# Side-chain replacements in a nanobody against a putative zinc ribbon protein

The target was a putative zinc ribbon domain-containing protein from Chloroflexota.

Target sequence: MTSPAAPVCQSCAMPMTKTEEHGTQADGSVHDEYCTYCYQKGAFVTPDQTMESMADFISSMIPAEAIPEGSDAAATARQTLADLKRWQ

Starting nanobody, numbered sequentially along the chain: QVKLEESGGGLVQAGGSLRLSCAASGSINSLKYMGWFRQAPGKEREFVADINLMLGITYYADSVKGRFTIYRDNYKNTVYLQMNSLKPEDTAVYYCNAEARFGNVEYWGQGTQVTVSS

The predicted pose of the binder on its target:
Amino acid sequence: MTSPAAPVCQSCAMPMTKTEEHGTQADGSVHDEYCTYCYQKGAFVTPDQTMESMADFISSMIPAEAIPEGSDAAATARQTLADLKRWQ
Amino acid sequence: QVKLEESGGGLVQAGGSLRLSCAASGSINSLKYMGWFRQAPGKEREFVADINLMLGITYYADSVKGRFTIYRDNYKNTVYLQMNSLKPEDTAVYYCNAEARFGNVEYWGQGTQVTVSS
Repeated sequence: MTSPAAPVCQSCAMPMTKTEEHGTQADGSVHDEYCTYCYQKGAFVTPDQTMESMADFISSMIPAEAIPEGSDAAATARQTLADLKRWQ
Repeated sequence: QVKLEESGGGLVQAGGSLRLSCAASGSINSLKYMGWFRQAPGKEREFVADINLMLGITYYADSVKGRFTIYRDNYKNTVYLQMNSLKPEDTAVYYCNAEARFGNVEYWGQGTQVTVSS
């Protein structure tokens, strides 16, 4: 699956098209790879989260329009997360 | 699915004010932004303003900065565009837009006409 032109959060796959969507490093500067909902001030907001619990969260928020024919939200969420840096 | 319904458009004299409303219904917990675009006859649709629904951060087109204010109502899943110091060049159909957090999905309302007479 090809990603959109904008970088995606390597924890939850949210596209980051605006500076405010990026997380922050320990010194408050922009983090290039994680979004603000996942990563703040040099740390994950939920550091002991599992890939499975993240997939459950995302599946509750994926619009029906984004689910491929023949799939479901849970499968789509797991497939989306599989190649992200946080979960490898 | 998310449904967006605009209201508040109308005819107003230059220098006047209007407030547009956009009510969202459906799976609204999926949204990260709501905002406004506008389209005058014969022109391309242009960005006006948006608000991040979680962080409250707002963005404005340069042409409306200082005159328009976008804000949300915590009780009604509704976003407002307060338009002050209106000019004839603000005449357009104003469309509510929403962007989902995941899946690169956007939603659009049907539009509401704003006409500013000199």

All structures and binding outcomes described here were predicted by computation, and none came from an assay.

## Ser30Thr and Lys32Arg

In the binder's CDR1, Ser30 grazed target Met61, while Lys32 hydrogen-bonded to the target's Pro15 backbone and formed a salt bridge with Glu21. Once both replacements were introduced, the nanobody became a tighter binder in the prediction. Thr30 rested against Met61 and Pro63. Arg32 kept the salt bridge, lay against Pro15 and hydrogen-bonded to Thr17. The added methyl group or the broader guanidinium group may have improved the fit. This mutant became the template, the best design so far and the basis for further replacements.

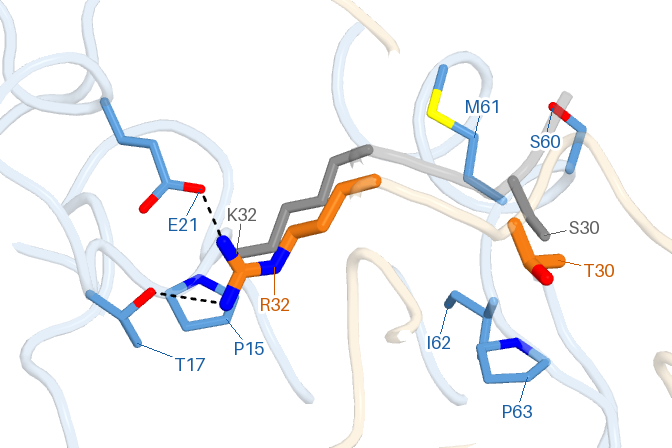
Ser30Thr and Lys32Arg near target Pro15, Thr17, Glu21, Met61 and Pro63, with old side chains gray, new ones orange and target residues blue. Here and below, any dashes link polar atoms that lie close in one sampled model; the text follows the consensus of the predictions, so the two can differ.

## Thr30Ser and Arg32Ser

Binder Thr30 touched target Met61 and Pro63, and Arg32 engaged Pro15, Thr17 and Glu21. Of the template and this mutant, the better predicted binder was the template. Ser30 preserved its contacts, but Ser32 made no lasting ones, and binder Asn29 lost a hydrogen bond to the target's Ser60 backbone. Either loss could have contributed.

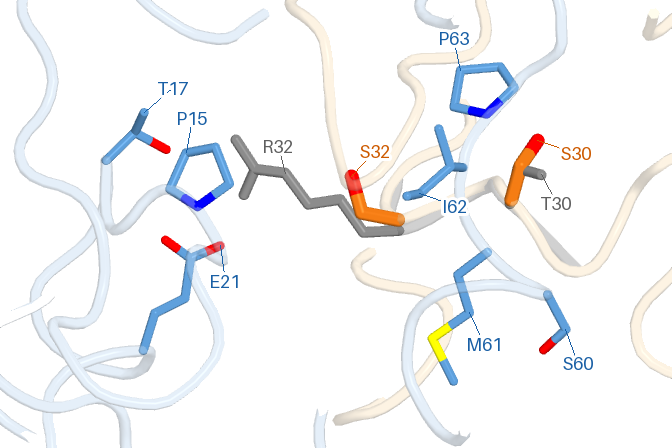
Thr30Ser and Arg32Ser near target Pro15, Thr17, Glu21, Met61 and Pro63.

## Arg32Ser and Val105Ser

Here the binder gave up Arg32, the partner of target Glu21, and Val105 in CDR3, which lay against target Pro63 and Glu65. Relative to the template, the pair seemed to strongly disfavor complex formation in the model. No reliable binding pose emerged. Arg32Ser had been less damaging in the preceding mutant, suggesting that valine's nonpolar surface mattered.

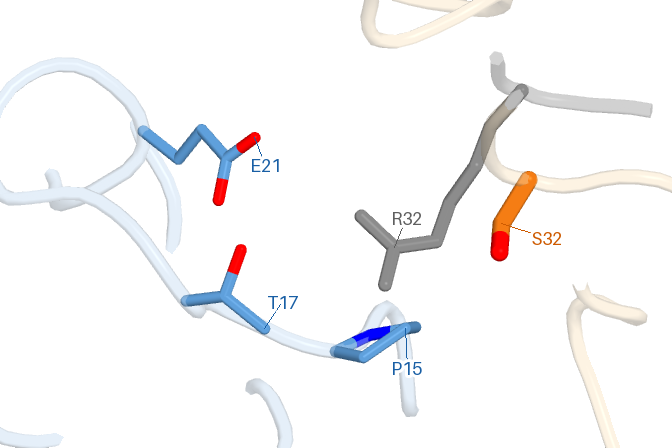
Arg32Ser near target Pro15, Thr17 and Glu21.

## Asn29Phe, Met54Arg and Tyr59Trp

Binder Asn29 hydrogen-bonded to the target's Ser60 backbone. In CDR2, Met54 touched target Tyr37, and Tyr59 lay along Lys18 and Glu20, hydrogen-bonding to the latter. Set against the template, the mutant was predicted to bind far more weakly. Arg54 still reached Tyr37, but Phe29 only brushed Met61 and Trp59 retained only Lys18. The larger rings apparently did not make up for the lost hydrogen bonds.

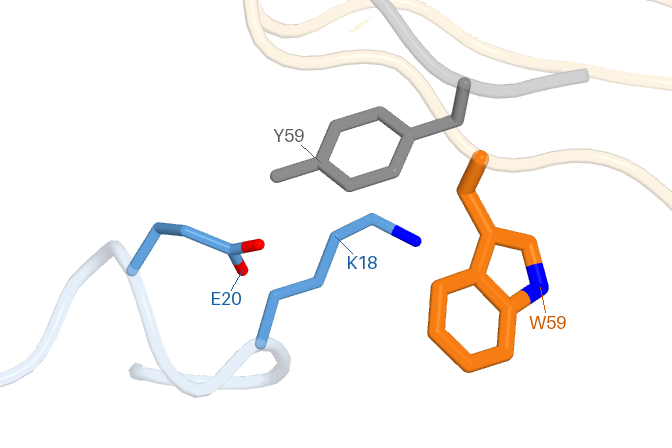
Tyr59Trp near target Lys18 and Glu20.

## Tyr33Ser, Gly103Asp and Tyr107Arg

Binder Tyr33 and Tyr107 lay against and hydrogen-bonded to target Glu21 and Glu65, respectively, while Gly103 skimmed Ala66. Given these replacements, predicted binding dropped steeply. The complex could not be modelled with confidence, so the cause stayed uncertain. Asp103 may have constrained CDR3 or brought negative charge too near Glu65, and arginine may have been a poor substitute for the Tyr107 ring.

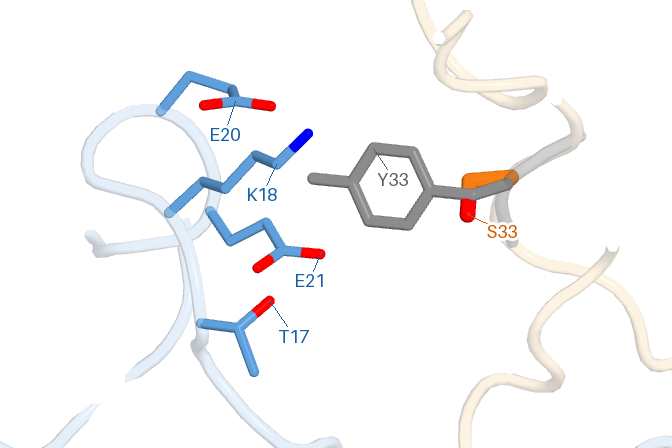
Tyr33Ser, overlaid on the template's pose, near target Lys18, Glu20 and Glu21.

## Thr30Glu and Tyr59Phe

Binder Thr30 sat against target Met61 and Pro63, and Tyr59 against Lys18 and Glu20. With both replaced, the nanobody became a much weaker predicted binder. Glu30 kept its neighbors, but Phe59, lacking a hydroxyl, lost Glu20 and scarcely reached Lys18. Binder Asn29 also let go of target Ser60, and Tyr107 of Glu65. A carboxylate on this nonpolar patch may have disturbed the surrounding contacts.

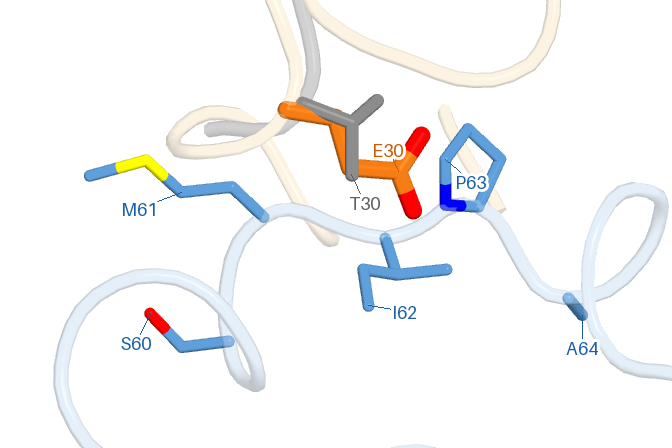
Thr30Glu near target Ser60, Met61 and Pro63.

## Arg32Asn and Tyr33Asn

Binder Arg32 and Tyr33 both engaged target Glu21, and the arginine also reached Pro15 and Thr17. Between template and mutant, neither was clearly the better predicted binder, and the template was retained. Asn32 merely grazed Met14 and Glu21, and Asn33 had no steady partner. New contacts from binder Leu55 to target Thr36 and from Arg101 to Met14 may have compensated. Evidently the Glu21 salt bridge was not indispensable.

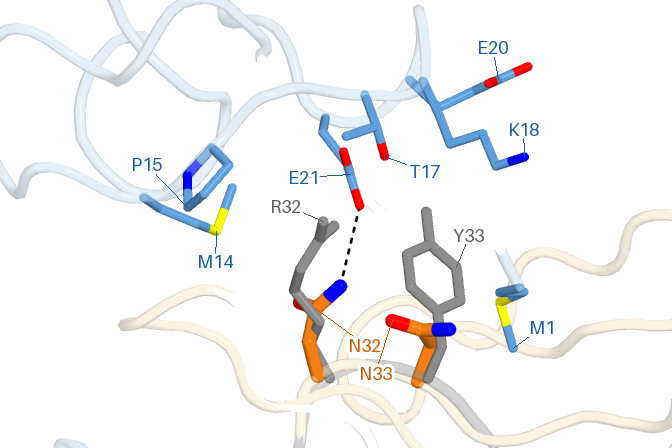
Arg32Asn and Tyr33Asn near target Met14, Pro15, Thr17 and Glu21.

## Ile57Tyr and Phe102Gln

Binder Ile57 touched target Glu20, while Phe102 in CDR3 nestled among Ala13, Met14, Ile58 and Met61. Compared with the template, these replacements appeared to work heavily against modelled complex formation. No dependable pose was found. A polar amide would probably suit that hydrophobic cluster poorly, although the bulk of Tyr57 could also have interfered.

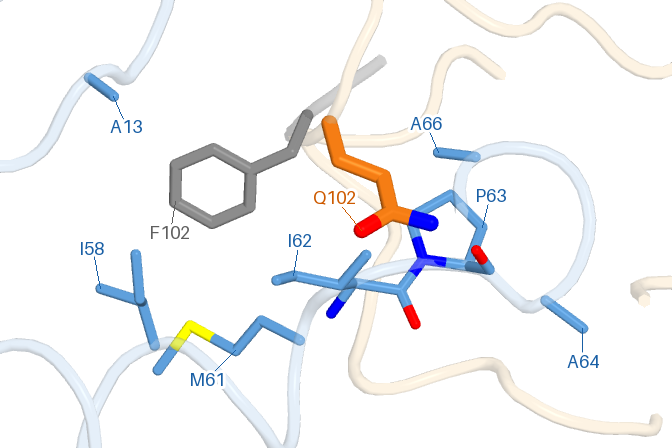
Phe102Gln, overlaid on the template's pose, near target Ala13, Ile58, Met61 and Ile62.

## Asn29Leu and Leu55Phe

Binder Asn29 held the target's Ser60 backbone, and Leu55 leaned on Tyr37. In the comparison with the template, the mutant's computed binding was far weaker. Phe55 reached both Thr36 and Tyr37, but Leu29 only skimmed Met61. A leucine side chain cannot hydrogen-bond, and that loss may have outweighed the wider contact at position 55.

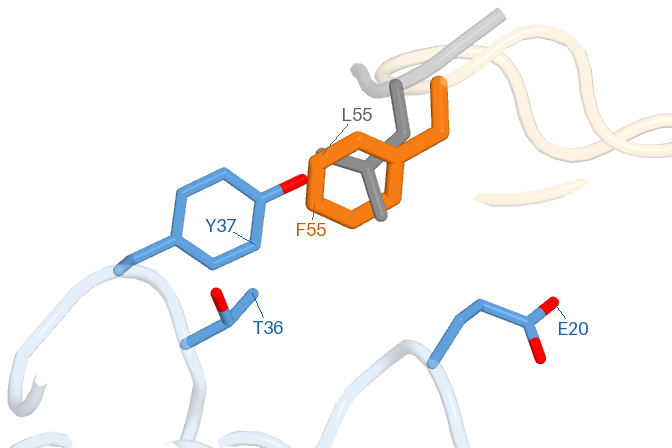
Leu55Phe near target Thr36 and Tyr37.

## Asn52Tyr, Arg101Tyr and Phe102Tyr

Binder Asn52 made only glancing contact with target Glu21 and Tyr37, Arg101 touched Met61, and Phe102 occupied the hydrophobic cluster. With tyrosine at all three positions, predicted binding rose.

Tyr52 lay against target Lys18 and Glu21 and hydrogen-bonded to Thr17, while Tyr101 covered Met14 and Met61. Tyr102 sat among Ala13, Ile58, Met61 and Ile62 and hydrogen-bonded to the Cys12 backbone. Rings able to combine packing with hydrogen bonding plausibly outweighed the loss of binder Asp50's salt bridge to Lys18 and Tyr33's hold on Glu21. No single tyrosine could be credited, and all three entered the new template.

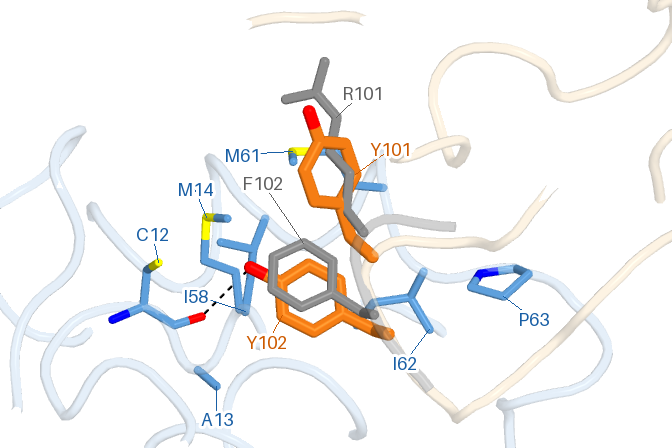
Arg101Tyr and Phe102Tyr near target Cys12, Ala13, Met14, Ile58, Met61 and Ile62.

## Leu55Phe and Ala100Asn

Binder Leu55 now touched target Glu21 and Tyr37, and Ala100 rested on Pro63. Once these replacements were made, the nanobody was predicted to be a far weaker binder. It had no credible pose. Asparagine may have been too large or polar beside the proline, though Phe55 was also suspect.

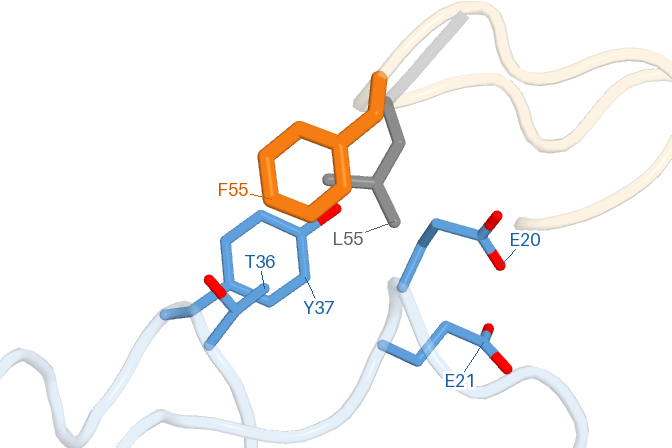
Leu55Phe, overlaid on the template's pose, near target Glu21, Thr36 and Tyr37.

## Arg32Asn and Tyr102Arg

Binder Arg32 spanned target Pro15, Thr17 and Glu21, while Tyr102 filled the hydrophobic cluster and bonded to Cys12. Of the two designs, the template was by far the better predicted binder. The mutant could not be placed reliably on the target. Since Asn32 had been tolerated in an earlier setting, the likelier cause was a positive charge introduced among nonpolar side chains.

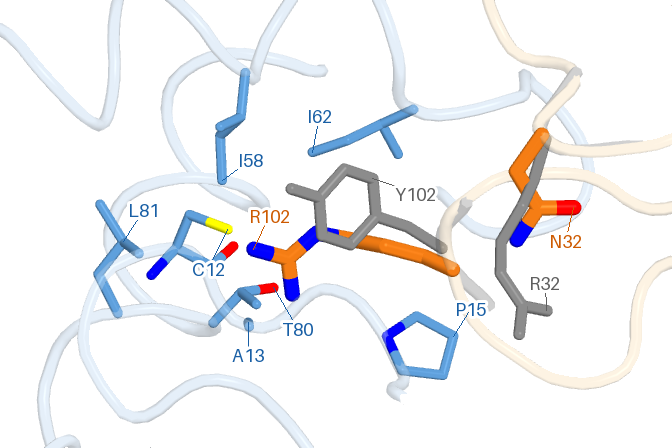
Arg32Asn and Tyr102Arg, overlaid on the template's pose, near target Cys12, Ala13, Pro15, Ile58 and Ile62.

## Tyr52Leu and Gly103Ser

Binder Tyr52 contacted target Thr17, Lys18 and Glu21, and Gly103 lay just within reach of Ala66. Relative to the template, the replacements seemed to disfavor the predicted complex. Leu52 kept Lys18 and Glu21 but lost the hydrogen bond to Thr17. Ser103 settled against Ala66, while binder Val105 slipped off Glu65. The missing hydroxyl or a shift in CDR3 could explain the decline, which came despite a restored salt bridge from binder Asp50 to Lys18.

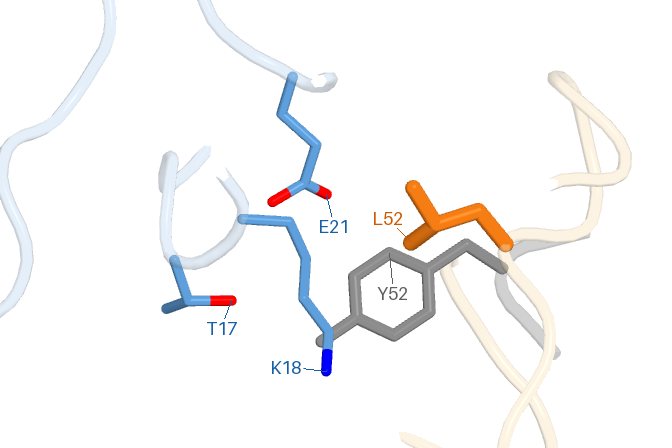
Tyr52Leu near target Thr17, Lys18 and Glu21.

## Thr30Leu and Tyr59Asp

Binder Thr30 lay against target Met61 and Pro63, whereas Tyr59 by now only brushed Lys18. Mutant and template were predicted to bind about equally, so the template stood. Leu30 kept the same neighbors, and Asp59 formed a salt bridge with Lys18. The patch seemed to accept a larger nonpolar group, and the ion pair may have gained little over the cost of shedding water.

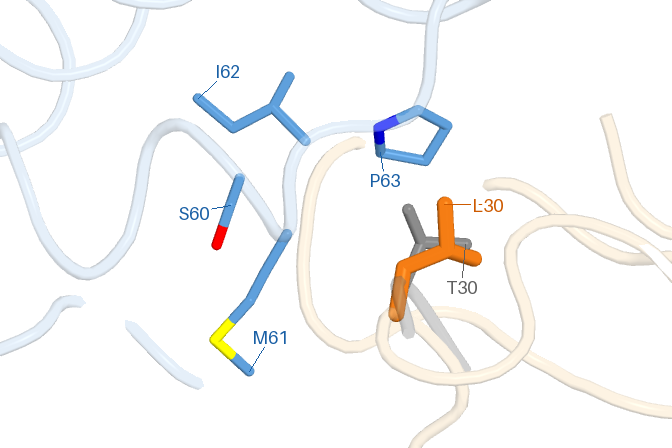
Thr30Leu near target Met61 and Pro63.

## Asn29Leu and Leu55Phe with Tyr52, Tyr101 and Tyr102 present

In this template, binder Asn29 still bonded to the target's Ser60 backbone, and Leu55 touched Glu21 and Tyr37. Given the two replacements, computed binding dropped. Leu29 made only faint contact with Ser60 and Met61, and Phe55 exchanged Glu21 for Thr36. As before, added hydrophobic bulk apparently failed to repay the lost hydrogen bond.

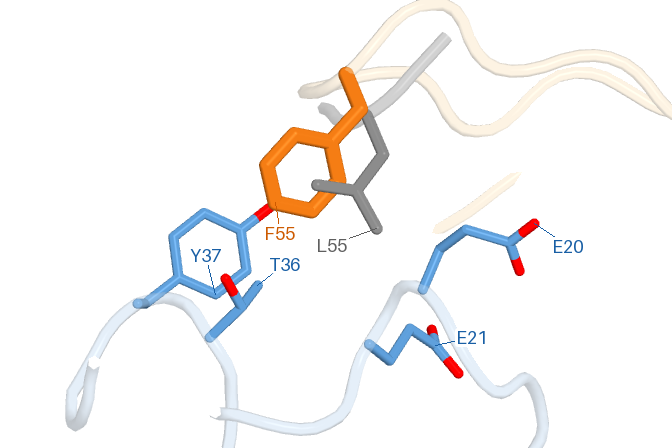
Leu55Phe near target Glu21, Thr36 and Tyr37.

## Tyr52Phe and Tyr102Asn

Binder Tyr52 hydrogen-bonded to target Thr17, and Tyr102 to the Cys12 backbone from within the hydrophobic cluster. With these replacements in place, the nanobody became a much weaker binder in the model. Its pose was left unresolved. Phe52 lacked only a hydroxyl, whereas Asn102 gave up an entire ring, probably the greater loss.

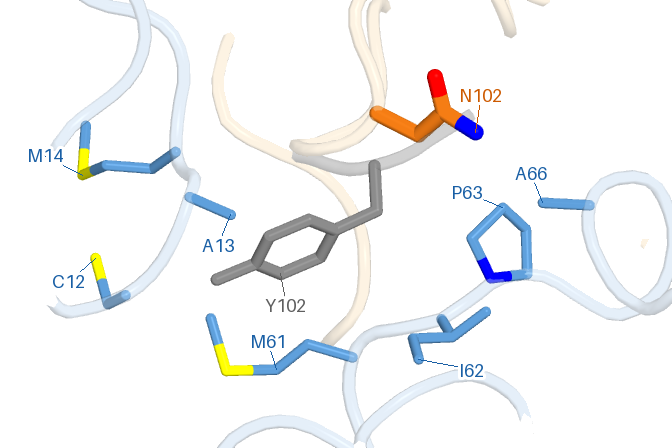
Tyr102Asn, overlaid on the template's pose, near target Cys12, Ala13, Met14, Met61 and Ile62.

## Tyr33Met and Ile57Asn

Binder Tyr33 no longer had a steady partner on the target, and Ile57 touched Glu20. Of the template and the mutant, the better predicted binder was the mutant, which became the new template. Met33 likewise stayed clear of the target, and Asn57 remained against Glu20. Binder Leu55 gained contact with Glu20, and Tyr102 with Met14. An amide may suit an acidic neighbor better than isoleucine does, but the contacts did not clearly explain the gain.

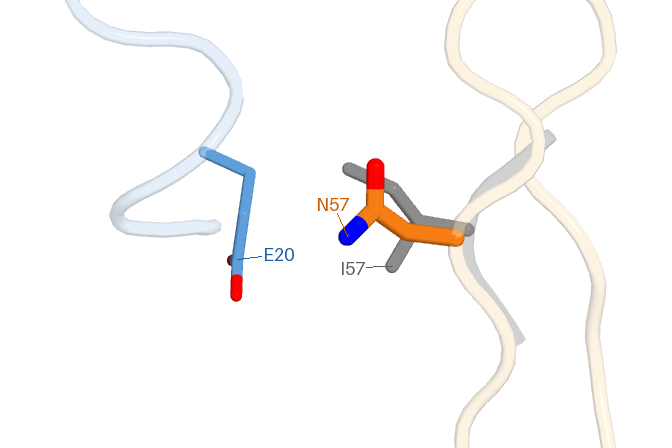
Ile57Asn near target Glu20.

## Tyr102Ser and Tyr107Gly

Binder Tyr102 contacted target Cys12, Ala13, Met14, Ile58, Met61 and Ile62, while Tyr107 lay against Glu65 and hydrogen-bonded to it. Relative to the template, these replacements appeared to sharply disfavor complex formation in the prediction. No trustworthy pose remained. Removing both rings presumably stripped CDR3 of much of its binding surface.

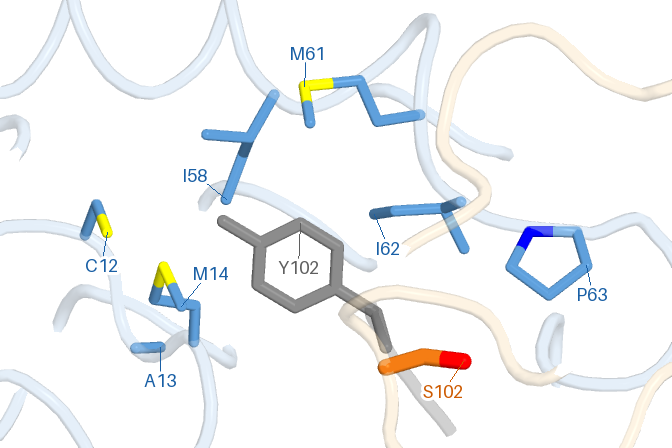
Tyr102Ser, overlaid on the template's pose, near target Cys12, Ala13, Met14, Ile58, Met61 and Ile62.

## Thr30Glu and Tyr101Met

Binder Thr30 touched target Met61 and Pro63, and Tyr101 spanned Met14 and Met61. Measured against the template's prediction, the mutant's computed binding was weaker. Met101 retained only Met14. Glu30 kept its contacts but lay close to the like charge of target Glu65, which binder Tyr107 released, as in the earlier Glu30 mutant. Repulsion was therefore a plausible contributor.

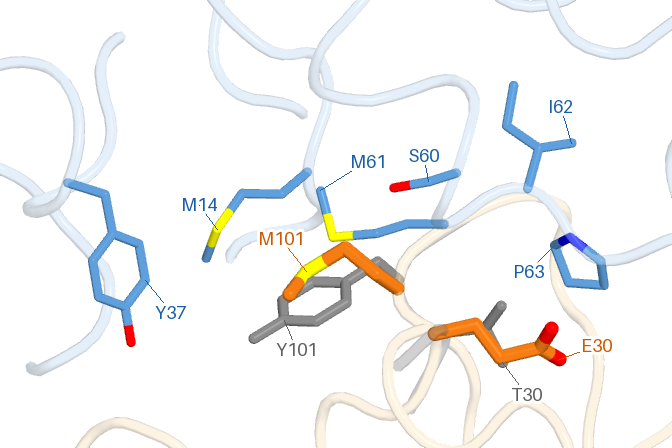
Thr30Glu and Tyr101Met near target Met14, Met61 and Pro63.

## What the predictions favored at this target

The best design carried Ser30Thr, Lys32Arg, Tyr33Met, Asn52Tyr, Ile57Asn, Arg101Tyr and Phe102Tyr. It was predicted to bind far better than the starting nanobody, with a confidently modelled interface.

Final sequence: QVKLEESGGGLVQAGGSLRLSCAASGSINTLRMMGWFRQAPGKEREFVADIYLMLGNTYYADSVKGRFTIYRDNYKNTVYLQMNSLKPEDTAVYYCNAEAYYGNVEYWGQGTQVTVSS

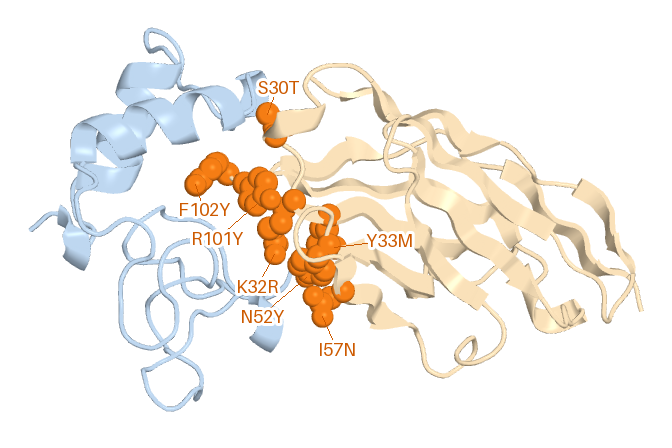
The final complex, with the target pale blue, the binder pale orange and side chains that differ from the start as orange spheres.

Replacements always came in groups, so preferences at single positions remained inferences. The clearest was for an aromatic ring at binder position 102, among target Ala13, Met14, Ile58, Met61 and Ile62, where tyrosine could also bond to the Cys12 backbone. Every mutant with glutamine, arginine, asparagine or serine there lost its reliable pose. Nearby, the predictions favored Tyr101 across the target's methionines, compact nonpolar Ala100 and Val105 against Pro63, and Tyr107 at Glu65. They also favored an uncharged residue such as threonine at position 30 and the hydrogen bond from Asn29 to the target's Ser60 backbone.

Along the target's polar stretch from Thr17 to Glu21, the favored binder residues were Tyr52, Arg32 and Asn57, with Leu55 and Met54 reaching to Tyr37. Arg32 was replaceable in one setting, and positions 33 and 59 allowed some latitude. The predictions argued against glutamate at 30, hydrophobic residues at 29, phenylalanine at 55, replacing Gly103 and, above all, giving up the ring at 102.